# Nanobody variants against an SH3b domain-containing protein

The target is an SH3b domain-containing protein from Methylobacteriaceae.

Target sequence: MRRVLPLSAATLLLGSGAALAEPEPFRVSGLPSGGSLTIREAPDADAAPVETIPVGRRLLGFGCTKETPSGNTWCRVKFGPAVGWARRRYLSPD

Starting nanobody, numbered sequentially along the chain: QVQLVESGGGMVQPGGSLRLSCAASGFTFSSHSMSWVRRAPGKGPEWVSDIRKDGSRIWYADSVKGRFTISRDNAKNTLYLQMNSLKPEDTALYYCARTYYYGRRNEWHWGQGTQVTVSS

Co-folded model of the target and the binder:
């Protein structure tokens, strides 16, 4: 199963002539030094973890929703191949 | 081989409606959560909606909440997006995406997309 190339990877094959916008870049922040952000399968703190991302690492955002169990804002995100949900409060625009 | 084939796009006027379909094959559709993602001209990919494998949980981006409805028919291996009250900013290439689990990771696998154009 190999269609793991995102749209942005296909865009890169076209070079500068395909000036398509990238997803919004974020950096993990607002956590203690040495801490990590868990991205999850659903926009819910009790949802199963997908990946943990150390503070300072970058990830891509695809949009957010406030219609979540907690009422807090969660964003659909991608870190390398991993896709999941992260609390907006730990994402700083990069 | 995994195939996702989107259809139902077209040109509509603002305020109009379209229903997108995504025919899935080459995998057990009922075992995967599915997403709609769109790419507007000059913009990066934007998540639109997610639906759990059994349809029990559904989420929408704030920009489409109340206007779009995601659904699935696991017996027909088909994902749907009902789009109502369409706006020019909804103009985009729309993709259905399968989320699959590998280890503790989810990953998107994409179709080719179907074009939606909202203009007068």
């Amino acid at each position: 199963m190999r269609r793991v190339l995102p749209l942005s990877a296909a865009t890169l094959l076209l070079g500068s002539g395909a000036a398509l916008a990238e997803p919004e870049p974020f950096r993990v922040s607002g956590l203690p030094s040495g801490g990590s952000l868990t991205i999850r399968e659903a926009p819910d703190a009790d949802a199963a973890p997908v990946e943990t991302i150390p503070v300072g690492r970058r990830l891509l955002g695809f949009g957010c929703t406030k219609e979540t169990p907690s009422g807090n804002t969660w964003c659909r995100v991608k870190f390398g191949p991993a896709v999941g949900w992260a609390r907006r409060r730990y994402l700083s625009p990069d | 081989q995994v195939q996702l084939v989107e259809s139902g796009g077209g040109m509509v006027q603002p305020g109009g409606s379209l229903r997108l379909s995504c025919a899935a094959s080459g995998f057990t559709f009922s075992s995967h959560s599915m997403s709609w993602v769109r790419r507007a001209p000059g913009k990066g990919p934007e998540w639109v909606s997610d639906i759990r494998k059994d349809g029990s949980r559904i989420w929408y981006a704030d920009s489409v909440k109340g206007r779009f409805t995601i659904s699935r028919d696991n017996a027909k291996n088909t994902l749907y997006l009902q789009m109502n009250s369409l706006k020019p900013e909804d103009t985009a290439l729309y993709y259905c995406a399968r989320t699959y689990y590998y280890g503790r990771r989810n990953e998107w696998h994409w179709g080719q997309g179907t074009q939606v154009t909202v203009s007068s």

All structures and outcomes described here are model predictions, and none comes from an experiment.

## Trp108→Leu

The starting nanobody is the first baseline, and its CDR3 residue Trp108 rests against target Phe62, Arg76 and Val83. Relative to the baseline, Trp108→Leu makes the predicted interaction weaker. The candidate has no reliable placement on the target, but leucine is plausibly too small to cover the same surface as the indole ring.

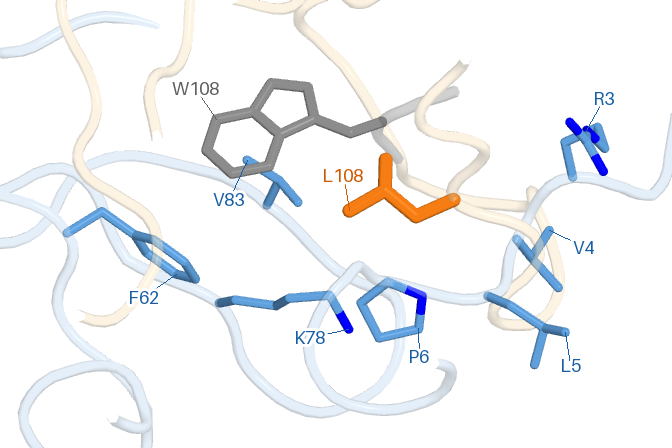
Trp108→Leu is overlaid on the earlier pose, with the old side chain gray, the new one orange and target residues, including Phe62, Lys78 and Val83, blue. The close-ups each come from a single predicted structure, whose polar contacts are dashed; a bond that most other predictions lack is treated as absent in the text.

## Arg105→Trp

Arg105, in the binder's CDR3, only grazes target Val50, Glu51, Pro81 and Ala82. The interface with Arg105→Trp is predicted to be worse than the baseline's. Its geometry is uncertain, though losing a positive charge near target Glu51 or adding a rigid ring could be responsible.

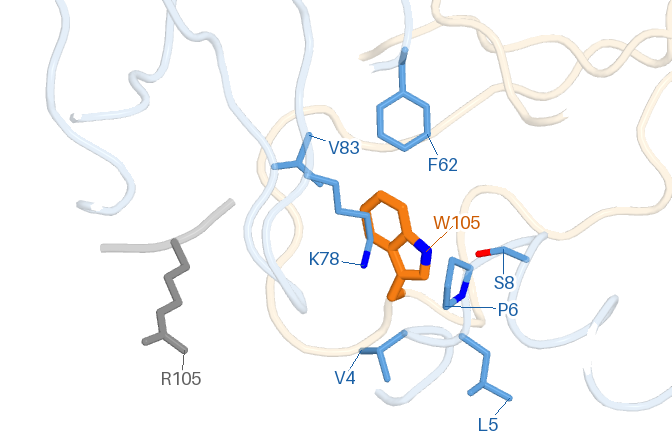
Arg105→Trp is overlaid on the earlier pose, with target residues including Phe62, Lys78 and Val83.

## Trp59→Met and Arg98→Ile

Binder Trp59, in CDR2, lies against target Ala42, Pro43 and Trp85, while Arg98 in CDR3 has no consistent target contact. Predicted binding with methionine and isoleucine in their places worsens sharply. No dependable pose emerges. Losing the broad ring may cost packing, but an indirect effect of Arg98→Ile on CDR3 is also possible.

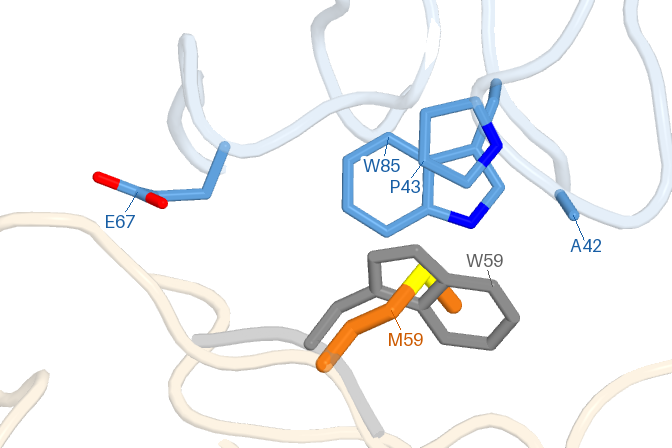
Trp59→Met is shown with target Ala42, Pro43, Glu67 and Trp85.

## Asn106→Tyr

Asn106 in CDR3 pairs its backbone with that of Val83, in a target strand. With Asn106→Tyr on the binder, predicted affinity increases, and this candidate becomes the baseline.

Tyrosine keeps the backbone hydrogen bond, packs against target Val50 and hydrogen-bonds to target Glu41, so its longer reach probably helps. The pose also shifts. Binder Arg52 gains a hydrogen bond to the backbone of target Glu41, while binder Trp59 loses contact with target Trp85 and binder Asp62 loses its hydrogen bond to target Thr65.

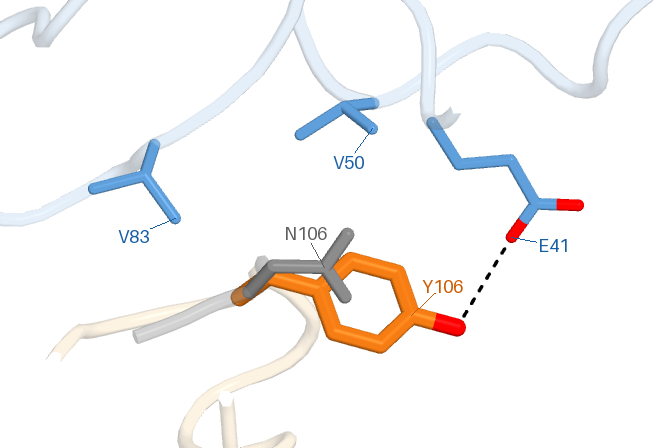
Asn106→Tyr is shown with target Glu41, Val50 and Val83.

## Trp59→Met and Glu107→Phe

Binder Trp59 now touches target Ala42 and Pro43, and Glu107 in CDR3 leans on target Pro81. Swapping them for methionine and phenylalanine is expected to leave the nanobody binding far less tightly. The candidate cannot be placed with confidence, and either swap could be responsible.

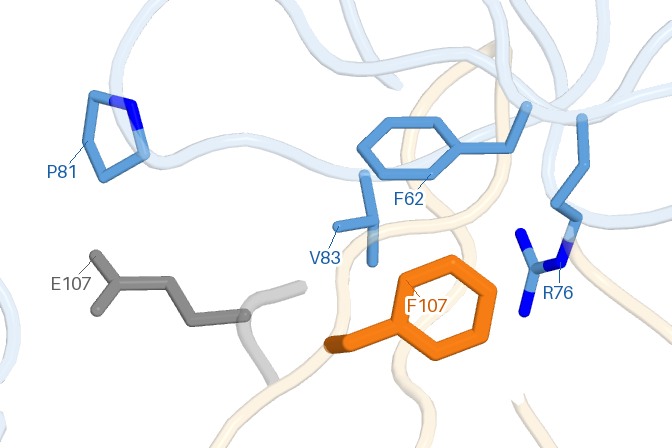
Glu107→Phe is overlaid on the earlier pose, with target Phe62, Arg76, Pro81 and Val83.

## Tyr106→Trp

Binder Tyr106 engages target Glu41 and Val50 through its side chain and target Val83 through its backbone. Relative to the baseline, Tyr106→Trp makes the modelled interaction much weaker. There is no trustworthy pose to inspect, but tryptophan lacks the hydroxyl and may be too bulky here.

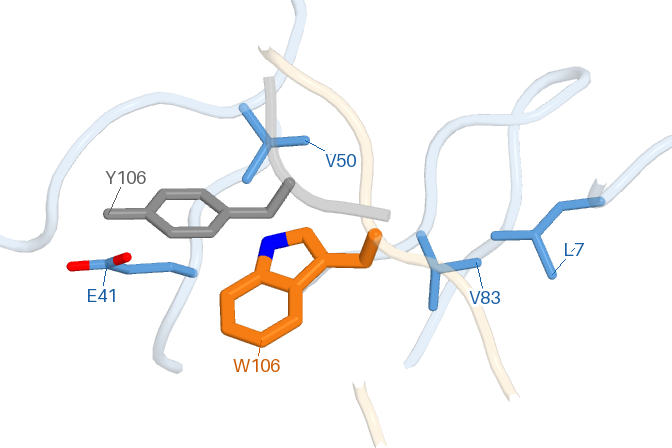
Tyr106→Trp is shown with target Leu7, Glu41, Val50 and Val83.

## Arg57→Lys and Arg104→Glu

Arg57 in CDR2 brushes target Ala42 and Asp44, and Arg104 in CDR3 just reaches target Val50. With lysine and glutamate in their places, the computed interface is far worse than the baseline's. The placement is unresolved, and such light contacts do not explain the loss. One possibility is that the charge reversal at 104 is unfavorable near target Glu41 and Glu51.

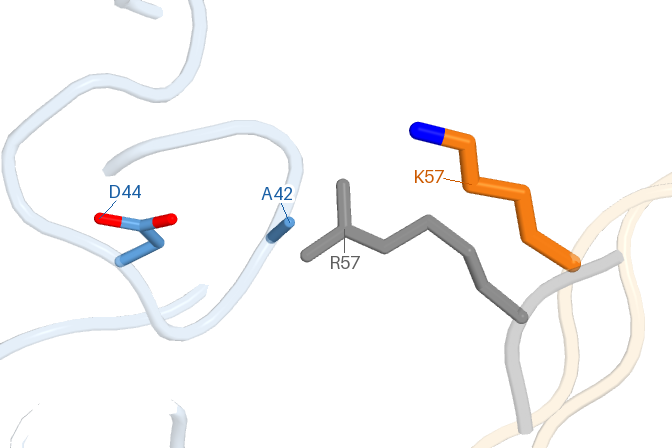
Arg57→Lys is shown with target Ala42 and Asp44.

## Tyr106→Leu

This swap removes the binder ring that rests on target Val50, along with the hydroxyl that bonds to target Glu41. Predicted binding with Tyr106→Leu worsens greatly. Leucine still packs against both residues and keeps the backbone bond to target Val83. The missing hydrogen bond to Glu41 may be the main cost on this baseline.

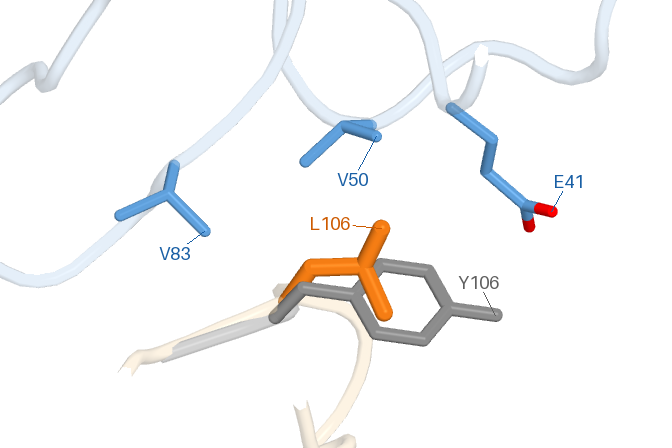
Tyr106→Leu is shown with target Glu41, Val50 and Val83.

## Asp50→Gln

Asp50, in the binder's CDR2, forms a salt bridge with Arg76 on a target strand. With Asp50→Gln, computed affinity falls far below the baseline's. No clear pose results. Neutral glutamine cannot replace the ion pair, which suggests that the negative charge matters.

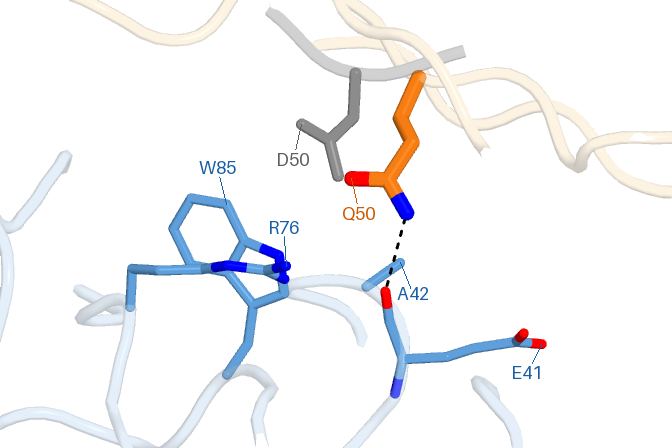
Asp50→Gln is shown with target Glu41, Ala42, Arg76 and Trp85.

## Tyr106→Met and Glu107→Asp

Binder Tyr106 contacts target Glu41, Val50 and Val83, and its neighbor Glu107 meets target Pro81. Methionine and aspartate at these positions are predicted to leave the nanobody bound much more loosely. The arrangement is uncertain, and the loss could reflect the missing phenol, the shorter acidic side chain or both.

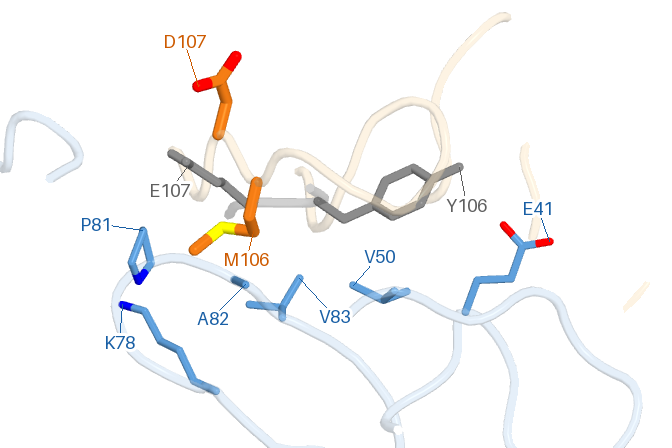
Tyr106→Met and Glu107→Asp are overlaid on the earlier pose, with target residues including Glu41, Val50, Pro81 and Val83.

## Arg57→Tyr and Tyr106→Asp

Binder Arg57 skims target Ala42 and Asp44, while binder Tyr106 spans target Glu41, Val50 and Val83. Relative to the baseline, the two swaps make the predicted interaction far weaker. The candidate has no settled pose. Aspartate might repel target Glu41 and would cover Val50 poorly, although Arg57→Tyr may also contribute.

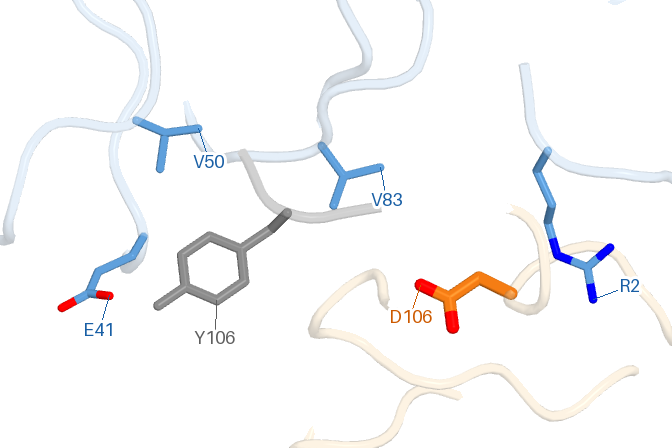
Tyr106→Asp is overlaid on the earlier pose, with target residues including Glu41, Val50 and Val83.

## Thr99→Val and Glu107→Leu

In CDR3, Thr99 lightly touches target Arg76 and Val83, and Glu107 sits against target Pro81. With valine and leucine in their places, the predicted interface is better than the baseline's. Both swaps join Tyr106 in the new baseline.

Val99 only grazes target Arg76, Leu107 keeps the contact with target Pro81, and binder Trp108 gains packing against target Lys78. Leucine plausibly suits the nonpolar proline ring better than a carboxylate does, but neither swap is tested alone.

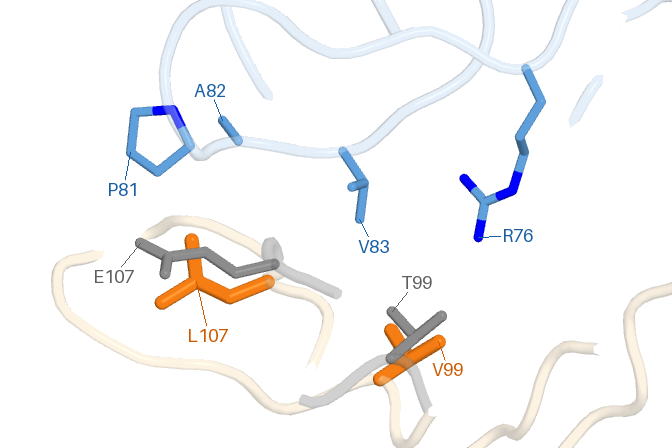
Thr99→Val and Glu107→Leu are shown with target Arg76, Pro81, Ala82 and Val83.

## Arg105→His and Tyr106→Trp

Binder Arg105 now rests on target Ala82, and binder Tyr106 still contacts target Glu41, Val50 and Val83. Modelled binding with histidine and tryptophan here worsens markedly. No reliable pose is available. Tyr106→Trp is unfavorable alone on the previous baseline and could account for this, leaving the effect of histidine unknown.

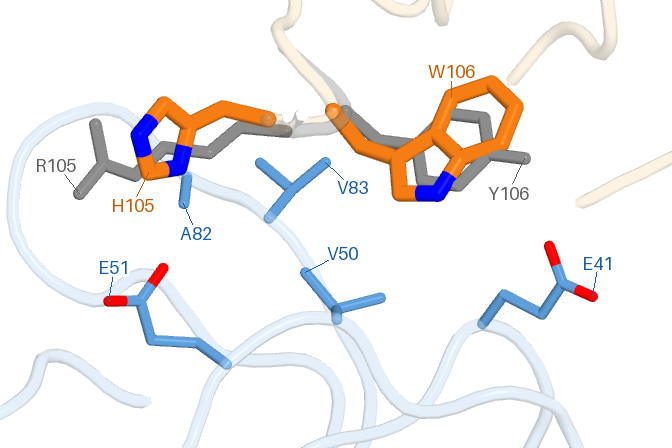
Arg105→His and Tyr106→Trp are overlaid on the earlier pose, with target Glu41, Val50, Glu51, Ala82 and Val83.

## Leu107→Phe

Binder Leu107 lies against Pro81 in a target loop. With Leu107→Phe, expected affinity drops steeply from the baseline. The binding geometry is unclear, but both candidates carrying Phe107 fare poorly, suggesting that a large, rigid ring does not fit here.

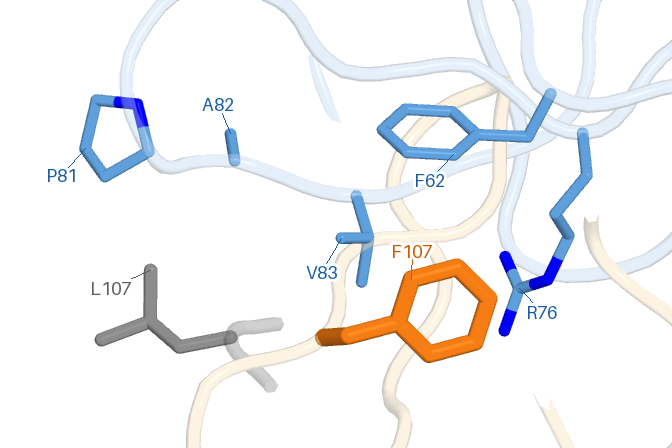
Leu107→Phe is overlaid on the earlier pose, with target residues including Pro81, Ala82 and Val83.

## Arg52→Asn and Trp108→Phe

Arg52 in CDR2 makes glancing contact with target Glu41 and Ala42, while binder Trp108 packs among target Phe62, Arg76, Lys78 and Val83. Asparagine and phenylalanine are predicted to leave the nanobody binding far less tightly. No pose is well supported. A smaller side chain at 108 may again cost packing, though the lost charge at 52 could matter too.

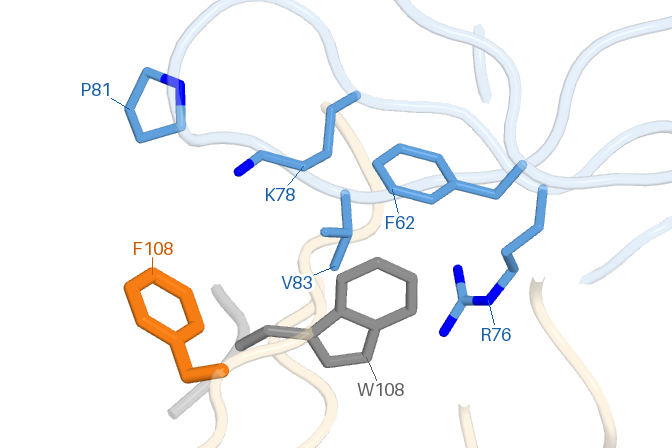
Trp108→Phe is overlaid on the earlier pose, with target Phe62, Arg76, Lys78, Pro81 and Val83.

## His32→Asp and Tyr106→Leu

His32 in CDR1 has no lasting target contact, while binder Tyr106 bonds to target Glu41, rests on Val50 and pairs with the Val83 backbone. Relative to the baseline, His32→Asp with Tyr106→Leu makes the predicted interaction stronger, and both are kept.

Asp32 also makes no stable contact. Leu106 keeps the backbone bond and packs against target Glu41, Val50 and Val83. Binder Tyr101 now hydrogen-bonds to target Glu41, and binder Arg105 reaches target Pro81. Binder Asp62 regains its hydrogen bond to target Thr65 but loses its backbone pairing with target Cys64.

Tyr101 may take over the role of the lost hydroxyl, which would explain why leucine fares so differently from its earlier test. The two Leu106 candidates differ at binder positions 32, 99 and 107, so Asp32 alone cannot be credited.

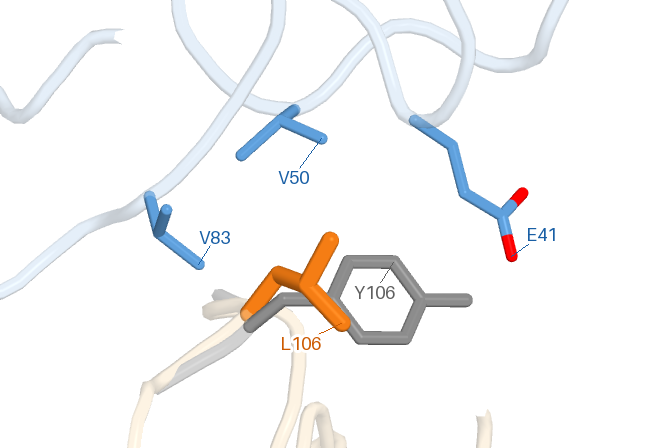
Tyr106→Leu is shown with target Glu41, Val50 and Val83.

## His32→Asp, Thr99→Val, Asn106→Leu and Glu107→Leu together

The best design overall carries these four swaps. It is predicted to bind far better than the starting nanobody, and its interface is modelled with confidence.

Final sequence: QVQLVESGGGMVQPGGSLRLSCAASGFTFSSDSMSWVRRAPGKGPEWVSDIRKDGSRIWYADSVKGRFTISRDNAKNTLYLQMNSLKPEDTALYYCARVYYYGRRLLWHWGQGTQVTVSS

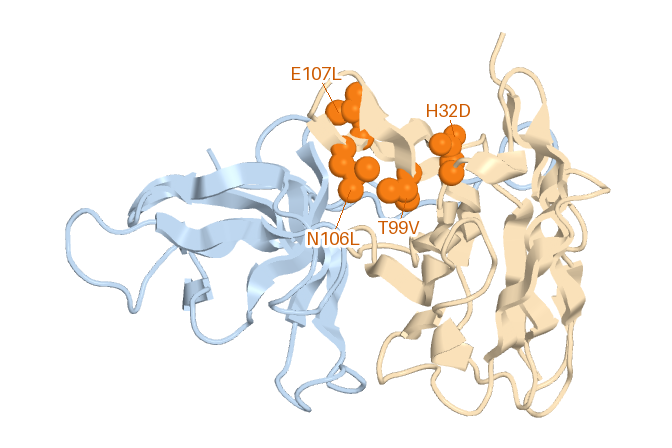
The final complex has the target in pale blue and the binder in pale orange, with side chains that differ from the start as orange spheres.

## What the predictions favor

In CDR3, the predictions favor tryptophan at 108 against target Phe62, Arg76, Lys78 and Val83, and leucine at 107 against target Pro81, alongside binder Val99. Position 106 pairs with the target Val83 backbone and does best covering target Val50. Tyrosine serves there, while leucine is favored only in the final combination, where binder Tyr101 and Arg52 supply a hydrogen bond and a salt bridge to target Glu41.

In CDR2, they favor aspartate at 50 opposite target Arg76. Binder Trp59, against target Ala42 and Pro43, also looks worth keeping, though it is only replaced in paired swaps.

The framework contacts are untested but extensive. Binder Arg39 and Pro45 meet the target loop from Leu20 to Pro23, binder Trp47 covers target Phe62, Thr65, Arg76 and Trp85, and binder Tyr60, Asp62 and Lys65 line target Thr65 to Glu67.

The predictions argue against shrinking binder position 108, neutralizing 50, placing phenylalanine at 107 or placing tryptophan at 105 or 106. Methionine or aspartate at 106 and glutamate at 104 also look unfavorable, on the weaker evidence of paired swaps.